Client: The site on this target, a bacterial ABM domain-containing protein, is mostly helical and mixes greasy side chains with arginines and glutamines. How can a nanobody cover such a surface without stranding polar groups away from water?

The target sequence is: MIVEQARLQVRPGQGAAFERALATARPLIAASPGFLGMEVRRGCEAVETYLLIVHWDRMEDHRDGFRRSERYEQWRALLHPFYDPMPVVLYFGEPV

The starting nanobody is: QVQLQESGGGLVQAGGSLRLSCAVSGSLFSRSLMGWYRQAPGKQREFVASINPKGSTFYRDSVKGRFTISRDNAKNTVYLQMNSLKPEDTAVYYCNAILLIIGRTITLYEYWGQGTQVTVSS

Consultant: That depends on both shape and chemistry. All the structures and binding changes here come from computation, not measurement. Numbering runs sequentially along each chain, without an antibody scheme. Each step is compared with the template, the best design so far. Initially that is your nanobody, which has no reliable modelled pose.

Client: Does proline in place of Ile106, in the binder's CDR3, make a better binder?

Consultant: No, a worse one, by prediction. Proline restricts the backbone, but neither version settles convincingly on the target, so contacts offer no explanation.

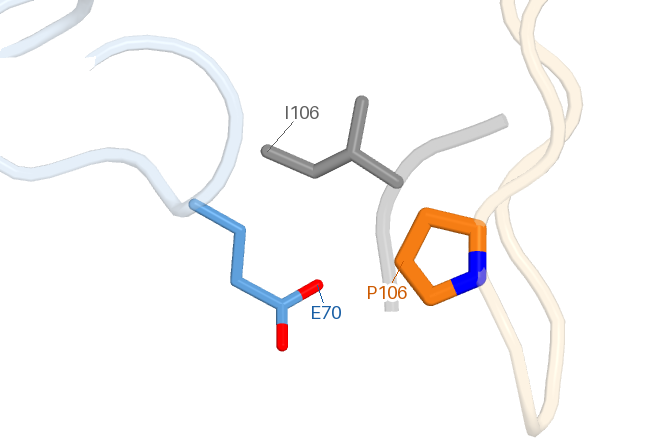
Proline in place of Ile106 near target Glu70, with the old binder laid onto the new pose; old side chains are gray, new ones orange and target residues blue. Each close-up shows one of several predicted models, with close polar atoms joined by dashes; only those that persist from model to model count as bonds in the text.

Client: Is the version with methionine in place of Ile102, also in CDR3, better than the template?

Consultant: No, it is a poorer binder in the prediction. Methionine is longer and more flexible, but both poses are too uncertain to say why. We keep the starting sequence.

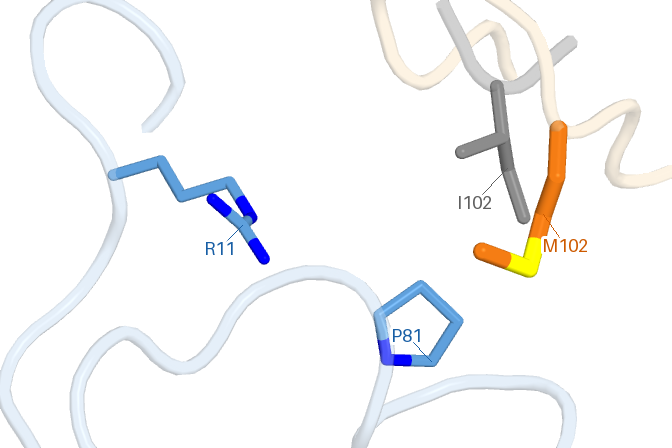
Methionine in place of Ile102, with target Arg11 and Pro81.

Client: Take tryptophan in place of Asn52 in CDR2, together with aspartate in place of Glu110 in CDR3. Beneficial, detrimental or neutral?

Consultant: Beneficial, with a large predicted gain, and a credible pose now emerges. Trp52 lies against the target's Leu28, Gln74 and Leu78 and hydrogen bonds to Gln74. Asp110 forms a salt bridge with the target's Arg20. A broad ring plausibly suits the leucines, and a carboxylate complements arginine, but this step cannot divide the credit. Both substitutions enter the template.

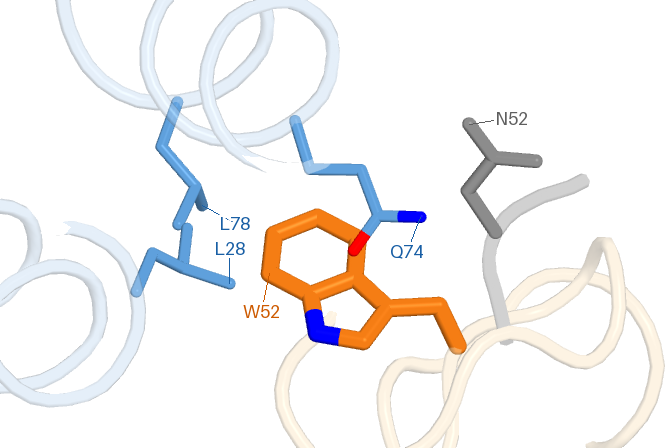
Tryptophan in place of Asn52, with target Leu28, Gln74 and Leu78.

Client: Does isoleucine in place of Trp52, combined with proline in place of Ile106, enhance affinity?

Consultant: No, predicted affinity is greatly diminished, and the pose becomes unreliable. In the template, Trp52 covers the leucine patch, while Ile106 touches the target's Arg11, Pro81 and Phe82 and makes a backbone hydrogen bond to Gln14. With both changed, neither can be blamed alone.

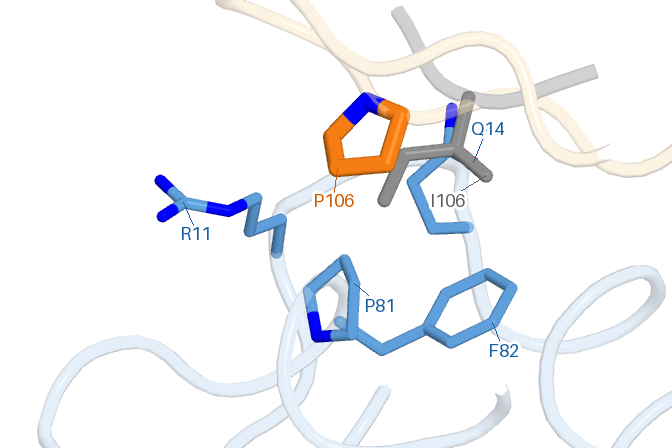
Proline in place of Ile106, with target Arg11, Gln14, Pro81 and Phe82.

Client: True or false: isoleucine in place of Leu100, in CDR3, weakens binding.

Consultant: True, it is predicted to become weaker. Leu100 reaches the target's Leu78 and Phe82, whereas isoleucine reaches only Leu78. The two are the same size, but isoleucine branches closer to the backbone, which may fit this spot less well.

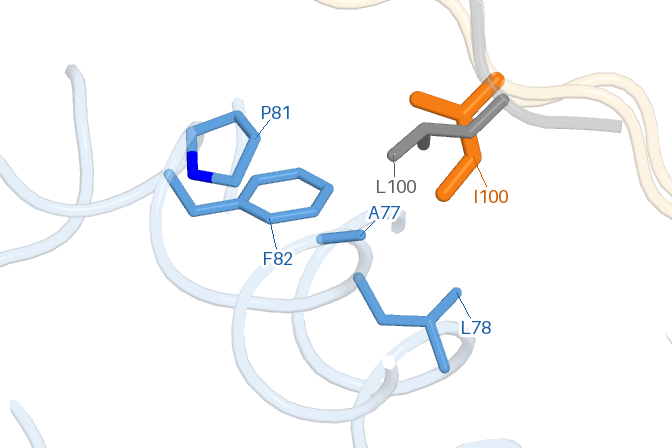
Isoleucine in place of Leu100, with target Ala77, Leu78, Pro81 and Phe82.

Client: Does proline in place of Ile106, by itself on this template, cost us any binding?

Consultant: No cost; predicted binding holds. Proline keeps isoleucine's partners, including the backbone bond to Gln14. Elsewhere, the binder's Leu33 gains packing on target Thr24, and Trp52 on Thr24 and Ala25. Meanwhile, Trp52 and the binder's Phe58 lose a hydrogen bond and a packing contact, respectively, with Gln74, and the binder's Ser56 loses its bond to target Glu70. These changes may cancel out. The template stays.

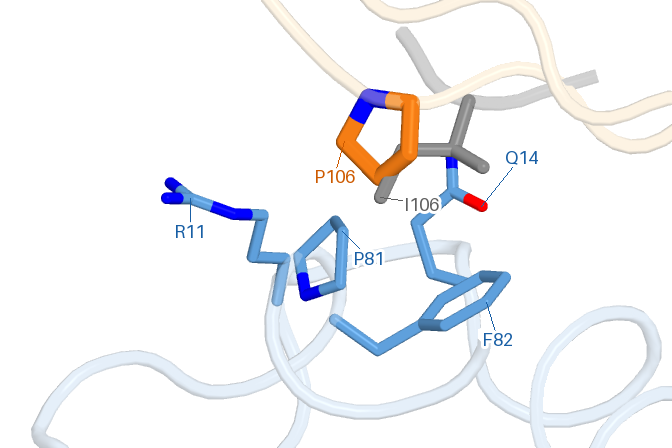
Proline in place of Ile106, with target Arg11, Gln14, Pro81 and Phe82.

Client: Does leucine in place of Trp52 make a better binder?

Consultant: No, a far worse one, the predictions say, with no dependable pose. Leucine is hydrophobic too, but probably too small to span Leu28, Gln74 and Leu78. This single substitution shows how much the modelled interface relies on tryptophan.

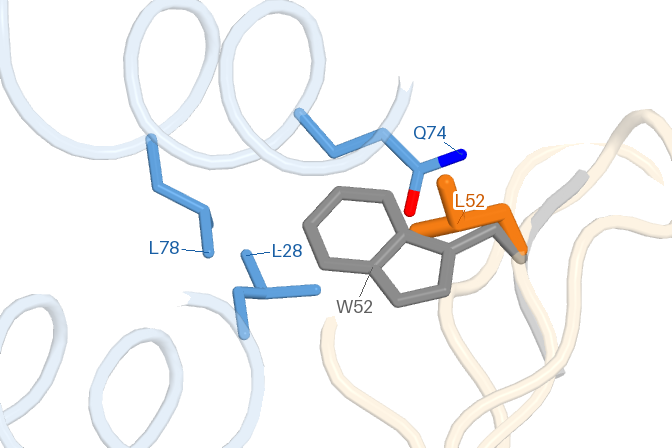
Leucine in place of Trp52, laid onto the earlier design's pose, with target Leu28, Gln74 and Leu78.

Client: Is the version with valine in place of Leu100 better than the template?

Consultant: No, it is predicted to bind more poorly, and its placement is uncertain. Valine branches early, like isoleucine, and is shorter, so it may struggle to bridge Leu78 and Phe82 as leucine does.

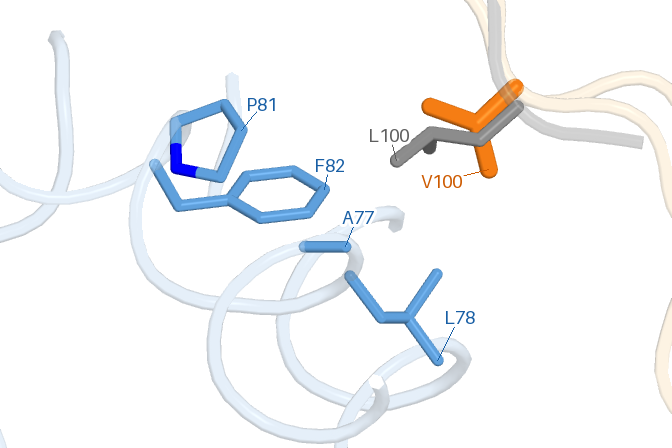
Valine in place of Leu100, with target Ala77, Leu78, Pro81 and Phe82.

Client: Which label fits isoleucine in place of Leu33, in CDR1: beneficial, detrimental or neutral?

Consultant: Beneficial, as computed. Leucine only grazes the target's Thr24, while isoleucine rests against both Thr24 and Leu78. Trp52 adds Thr24 and Ala25, and Phe58 adds target Pro27. The Trp52 and Phe58 interactions with Gln74 that proline disrupted go here too, as does the bond from Ser56 to Glu70. Since that similar rearrangement brought no gain, isoleucine's own fit is the likelier cause. Ile33 joins the template.

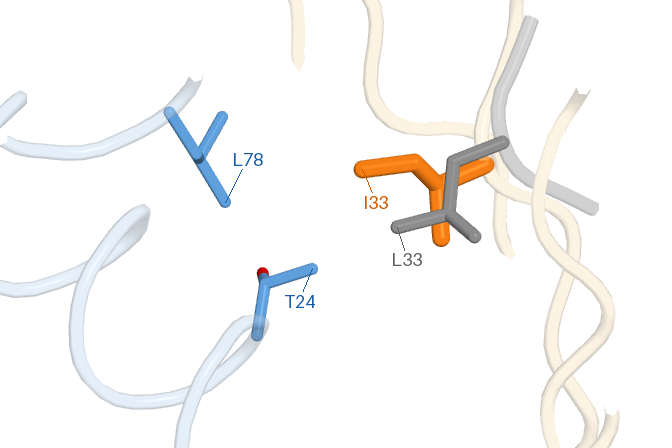
Isoleucine in place of Leu33, with target Thr24 and Leu78.

Client: Does asparagine in place of Ile98, in CDR3, enhance affinity?

Consultant: No, computed affinity drops sharply, and no trustworthy pose remains. Ile98 sits against the target's Arg20 and Thr24. Although polar, both offer carbon surface to pack on, and an amide there may give up water without finding good partners.

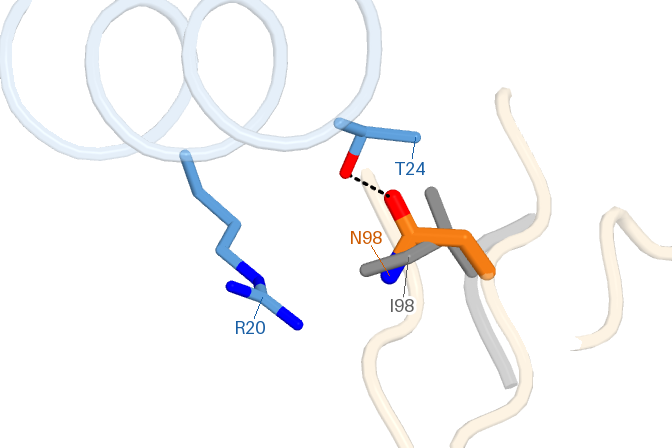
Asparagine in place of Ile98, with target Arg20 and Thr24.

Client: True or false: with Ile33 present, proline in place of Ile106 weakens binding.

Consultant: False, it is predicted to become stronger. Position 106 keeps Arg11, Pro81, Phe82 and the backbone bond to Gln14. The binder's Leu108 now reaches Phe82, while Phe58 loses contact with target Arg71. Proline may stiffen the loop in a shape that pays off only when the rest is suitably seated, which would fit its differing results. Pro106 enters the template.

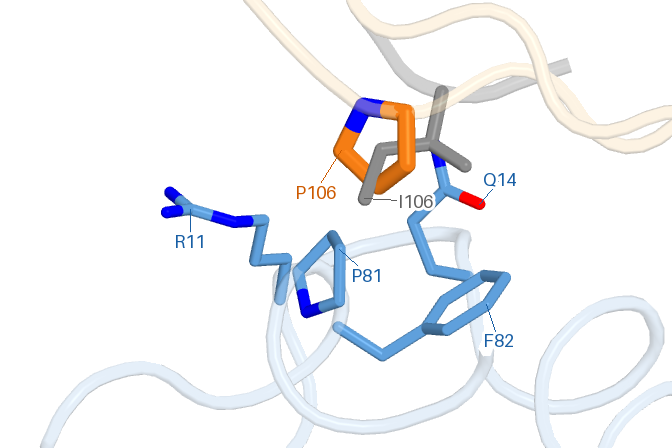
Proline in place of Ile106, with target Arg11, Gln14, Pro81 and Phe82.

Client: Does asparagine in place of Ser56, in CDR2, cost us anything?

Consultant: No, modelled binding holds level. Both side chains hydrogen bond to the target's Gln74, so either small polar group seems adequate. Serine stays.

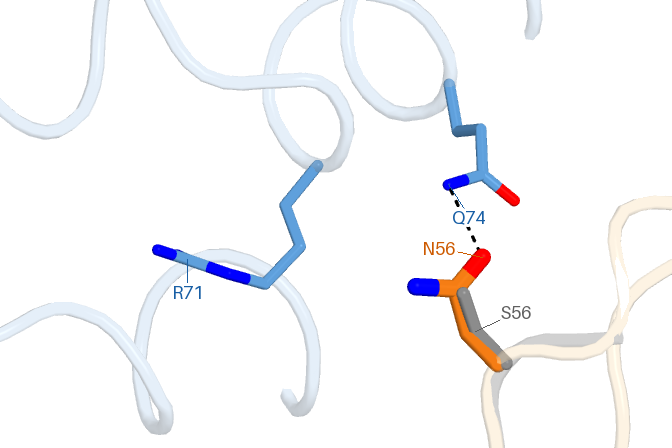
Asparagine in place of Ser56, with target Arg71 and Gln74.

Client: On this template, does isoleucine in place of Leu100 make a better binder?

Consultant: No, again a worse one in the prediction. This time isoleucine touches both Leu78 and Phe82, just as leucine does, so a missing contact cannot be the explanation. Early branching may impair the packing or the loop's shape, which would fit valine too.

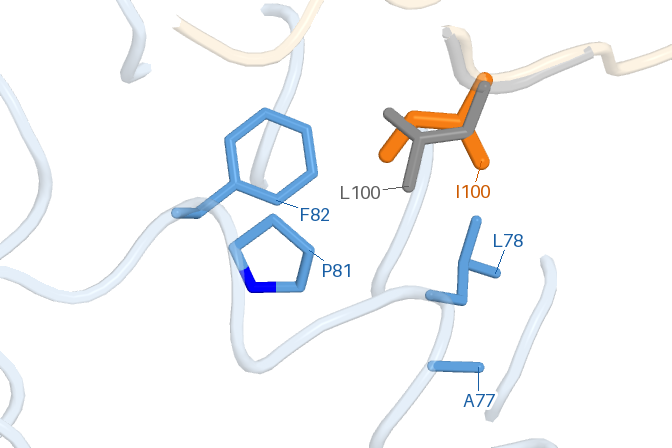
Isoleucine in place of Leu100, with target Ala77, Leu78, Pro81 and Phe82.

Client: Is the version with valine in place of Ile98 better than the template?

Consultant: No, they are predicted to be on par. Valine keeps Thr24 but no longer reaches Arg20, and Phe58 regains Arg71. Set beside asparagine, this suggests that nonpolar character matters more here than length. We keep Ile98.

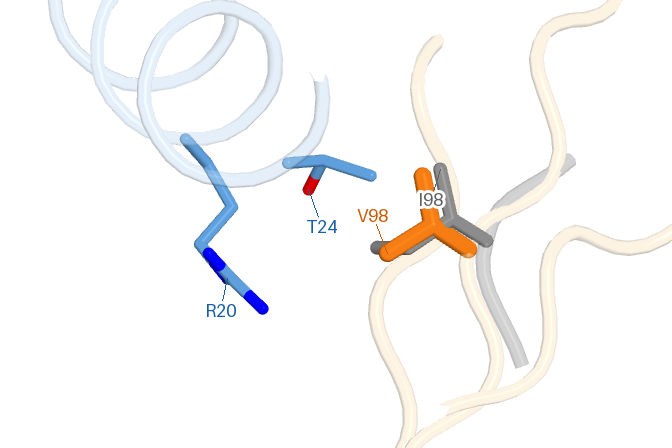
Valine in place of Ile98, with target Arg20 and Thr24.

Client: Choose a label for valine in place of Ile102: beneficial, detrimental or neutral.

Consultant: Neutral, by prediction. Both lean on the target's Pro81, so isoleucine's extra carbon apparently adds little. The template is unchanged.

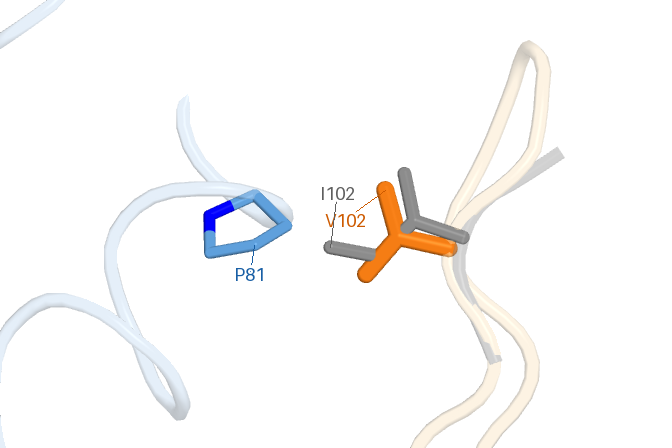
Valine in place of Ile102, with target Pro81.

Client: Does glycine in place of Thr105, in CDR3, enhance affinity?

Consultant: No, expected affinity is comparable. Threonine only brushes the target's Gln14, and glycine makes no lasting contact, so there is probably little to lose. Phe58 picks up Arg71 here too, without a net gain. Threonine stays.

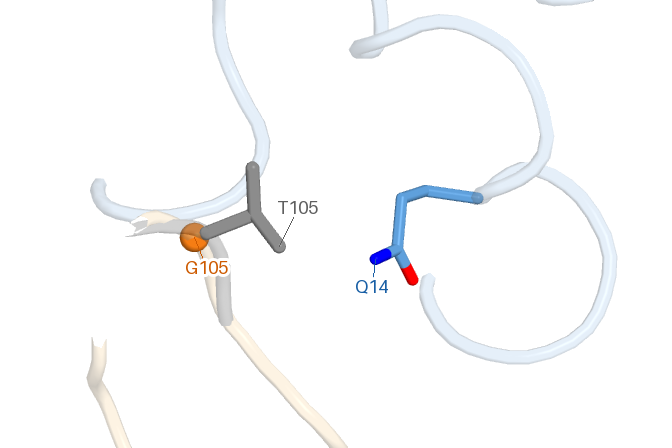
Glycine in place of Thr105, with target Gln14.

Client: True or false: leucine in place of Trp52 weakens the present template.

Consultant: True, it is predicted to become much weaker, with no reliable pose. Trp52 now spans Thr24, Ala25, Leu28, Gln74 and Leu78. Its hydrogen bond is already absent from this template, so its value probably lies in broad packing that leucine cannot supply.

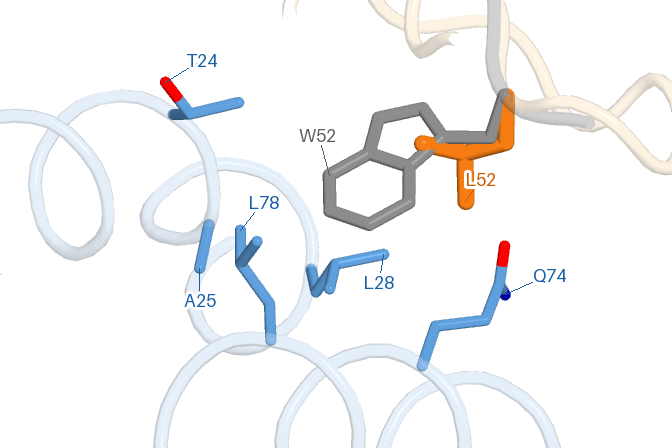
Leucine in place of Trp52, laid onto the earlier design's pose, with target Thr24, Ala25, Leu28, Gln74 and Leu78.

Client: Does tyrosine in place of Trp52 cost us any binding?

Consultant: Yes, a great deal of predicted binding is lost, and the pose is again uncertain. Being aromatic is apparently not enough. Tyrosine's single ring may cover too little of that patch, and its hydroxyl may sit badly among the leucines.

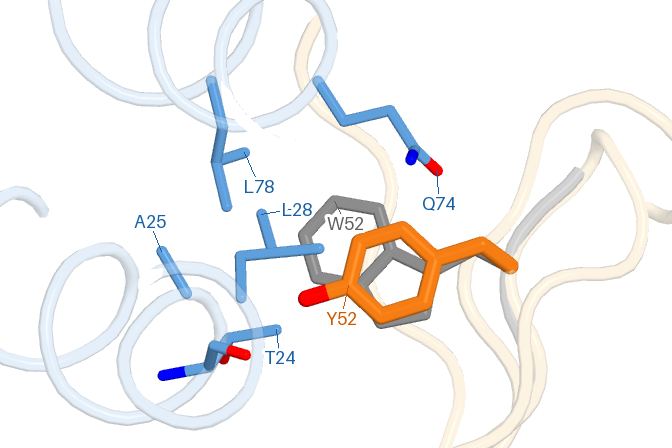
Tyrosine in place of Trp52, laid onto the earlier design's pose, with target Thr24, Ala25, Leu28, Gln74 and Leu78.

Client: Which design comes out best overall?

Consultant: The one carrying Ile33, Trp52, Pro106 and Asp110. It is predicted to bind far better than the start, and its modelled interface is well defined.

Its sequence is: QVQLQESGGGLVQAGGSLRLSCAVSGSLFSRSIMGWYRQAPGKQREFVASIWPKGSTFYRDSVKGRFTISRDNAKNTVYLQMNSLKPEDTAVYYCNAILLIIGRTPTLYDYWGQGTQVTVSS

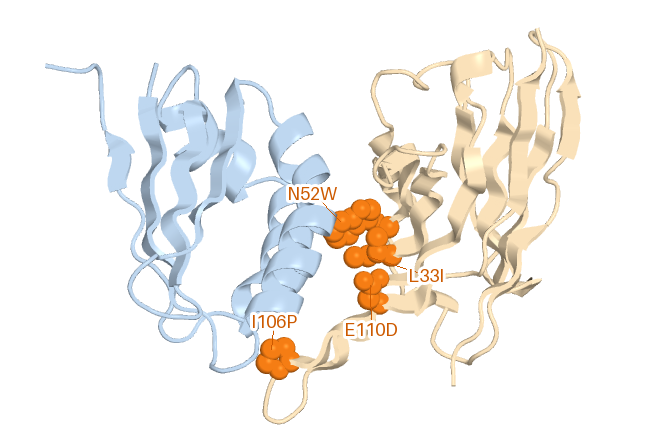
The whole final complex, with the target pale blue, the binder pale orange and side chains that differ from the start as orange spheres.

Client: So what does this target want from a binder?

Consultant: The predictions favor well-fitted nonpolar packing, supported by a few polar contacts. On the binder, that means tryptophan at 52 across the target's Leu28 and Leu78 patch, isoleucine at 33 against Thr24 and Leu78, and leucine at 100 bridging Leu78 and Phe82. Isoleucine or valine serves at 98, against Thr24, and at 102, against Pro81. Proline at 106, beside Pro81 and Phe82, helps only once the other three substitutions are present.

Serine or asparagine at 56 can bond to Gln74, while the side chain at 105 seems dispensable. The binder's Asp110 and Asn96 engage target Arg20, and its Phe58 and Leu108 extend the packing, though none of these is tested alone.

The predictions argue against smaller side chains at 52, even tyrosine, against early branching at 100, and against a polar amide at 98. They also warn against treating leucine and isoleucine as interchangeable, since the same swap helps at 33 and hurts at 100.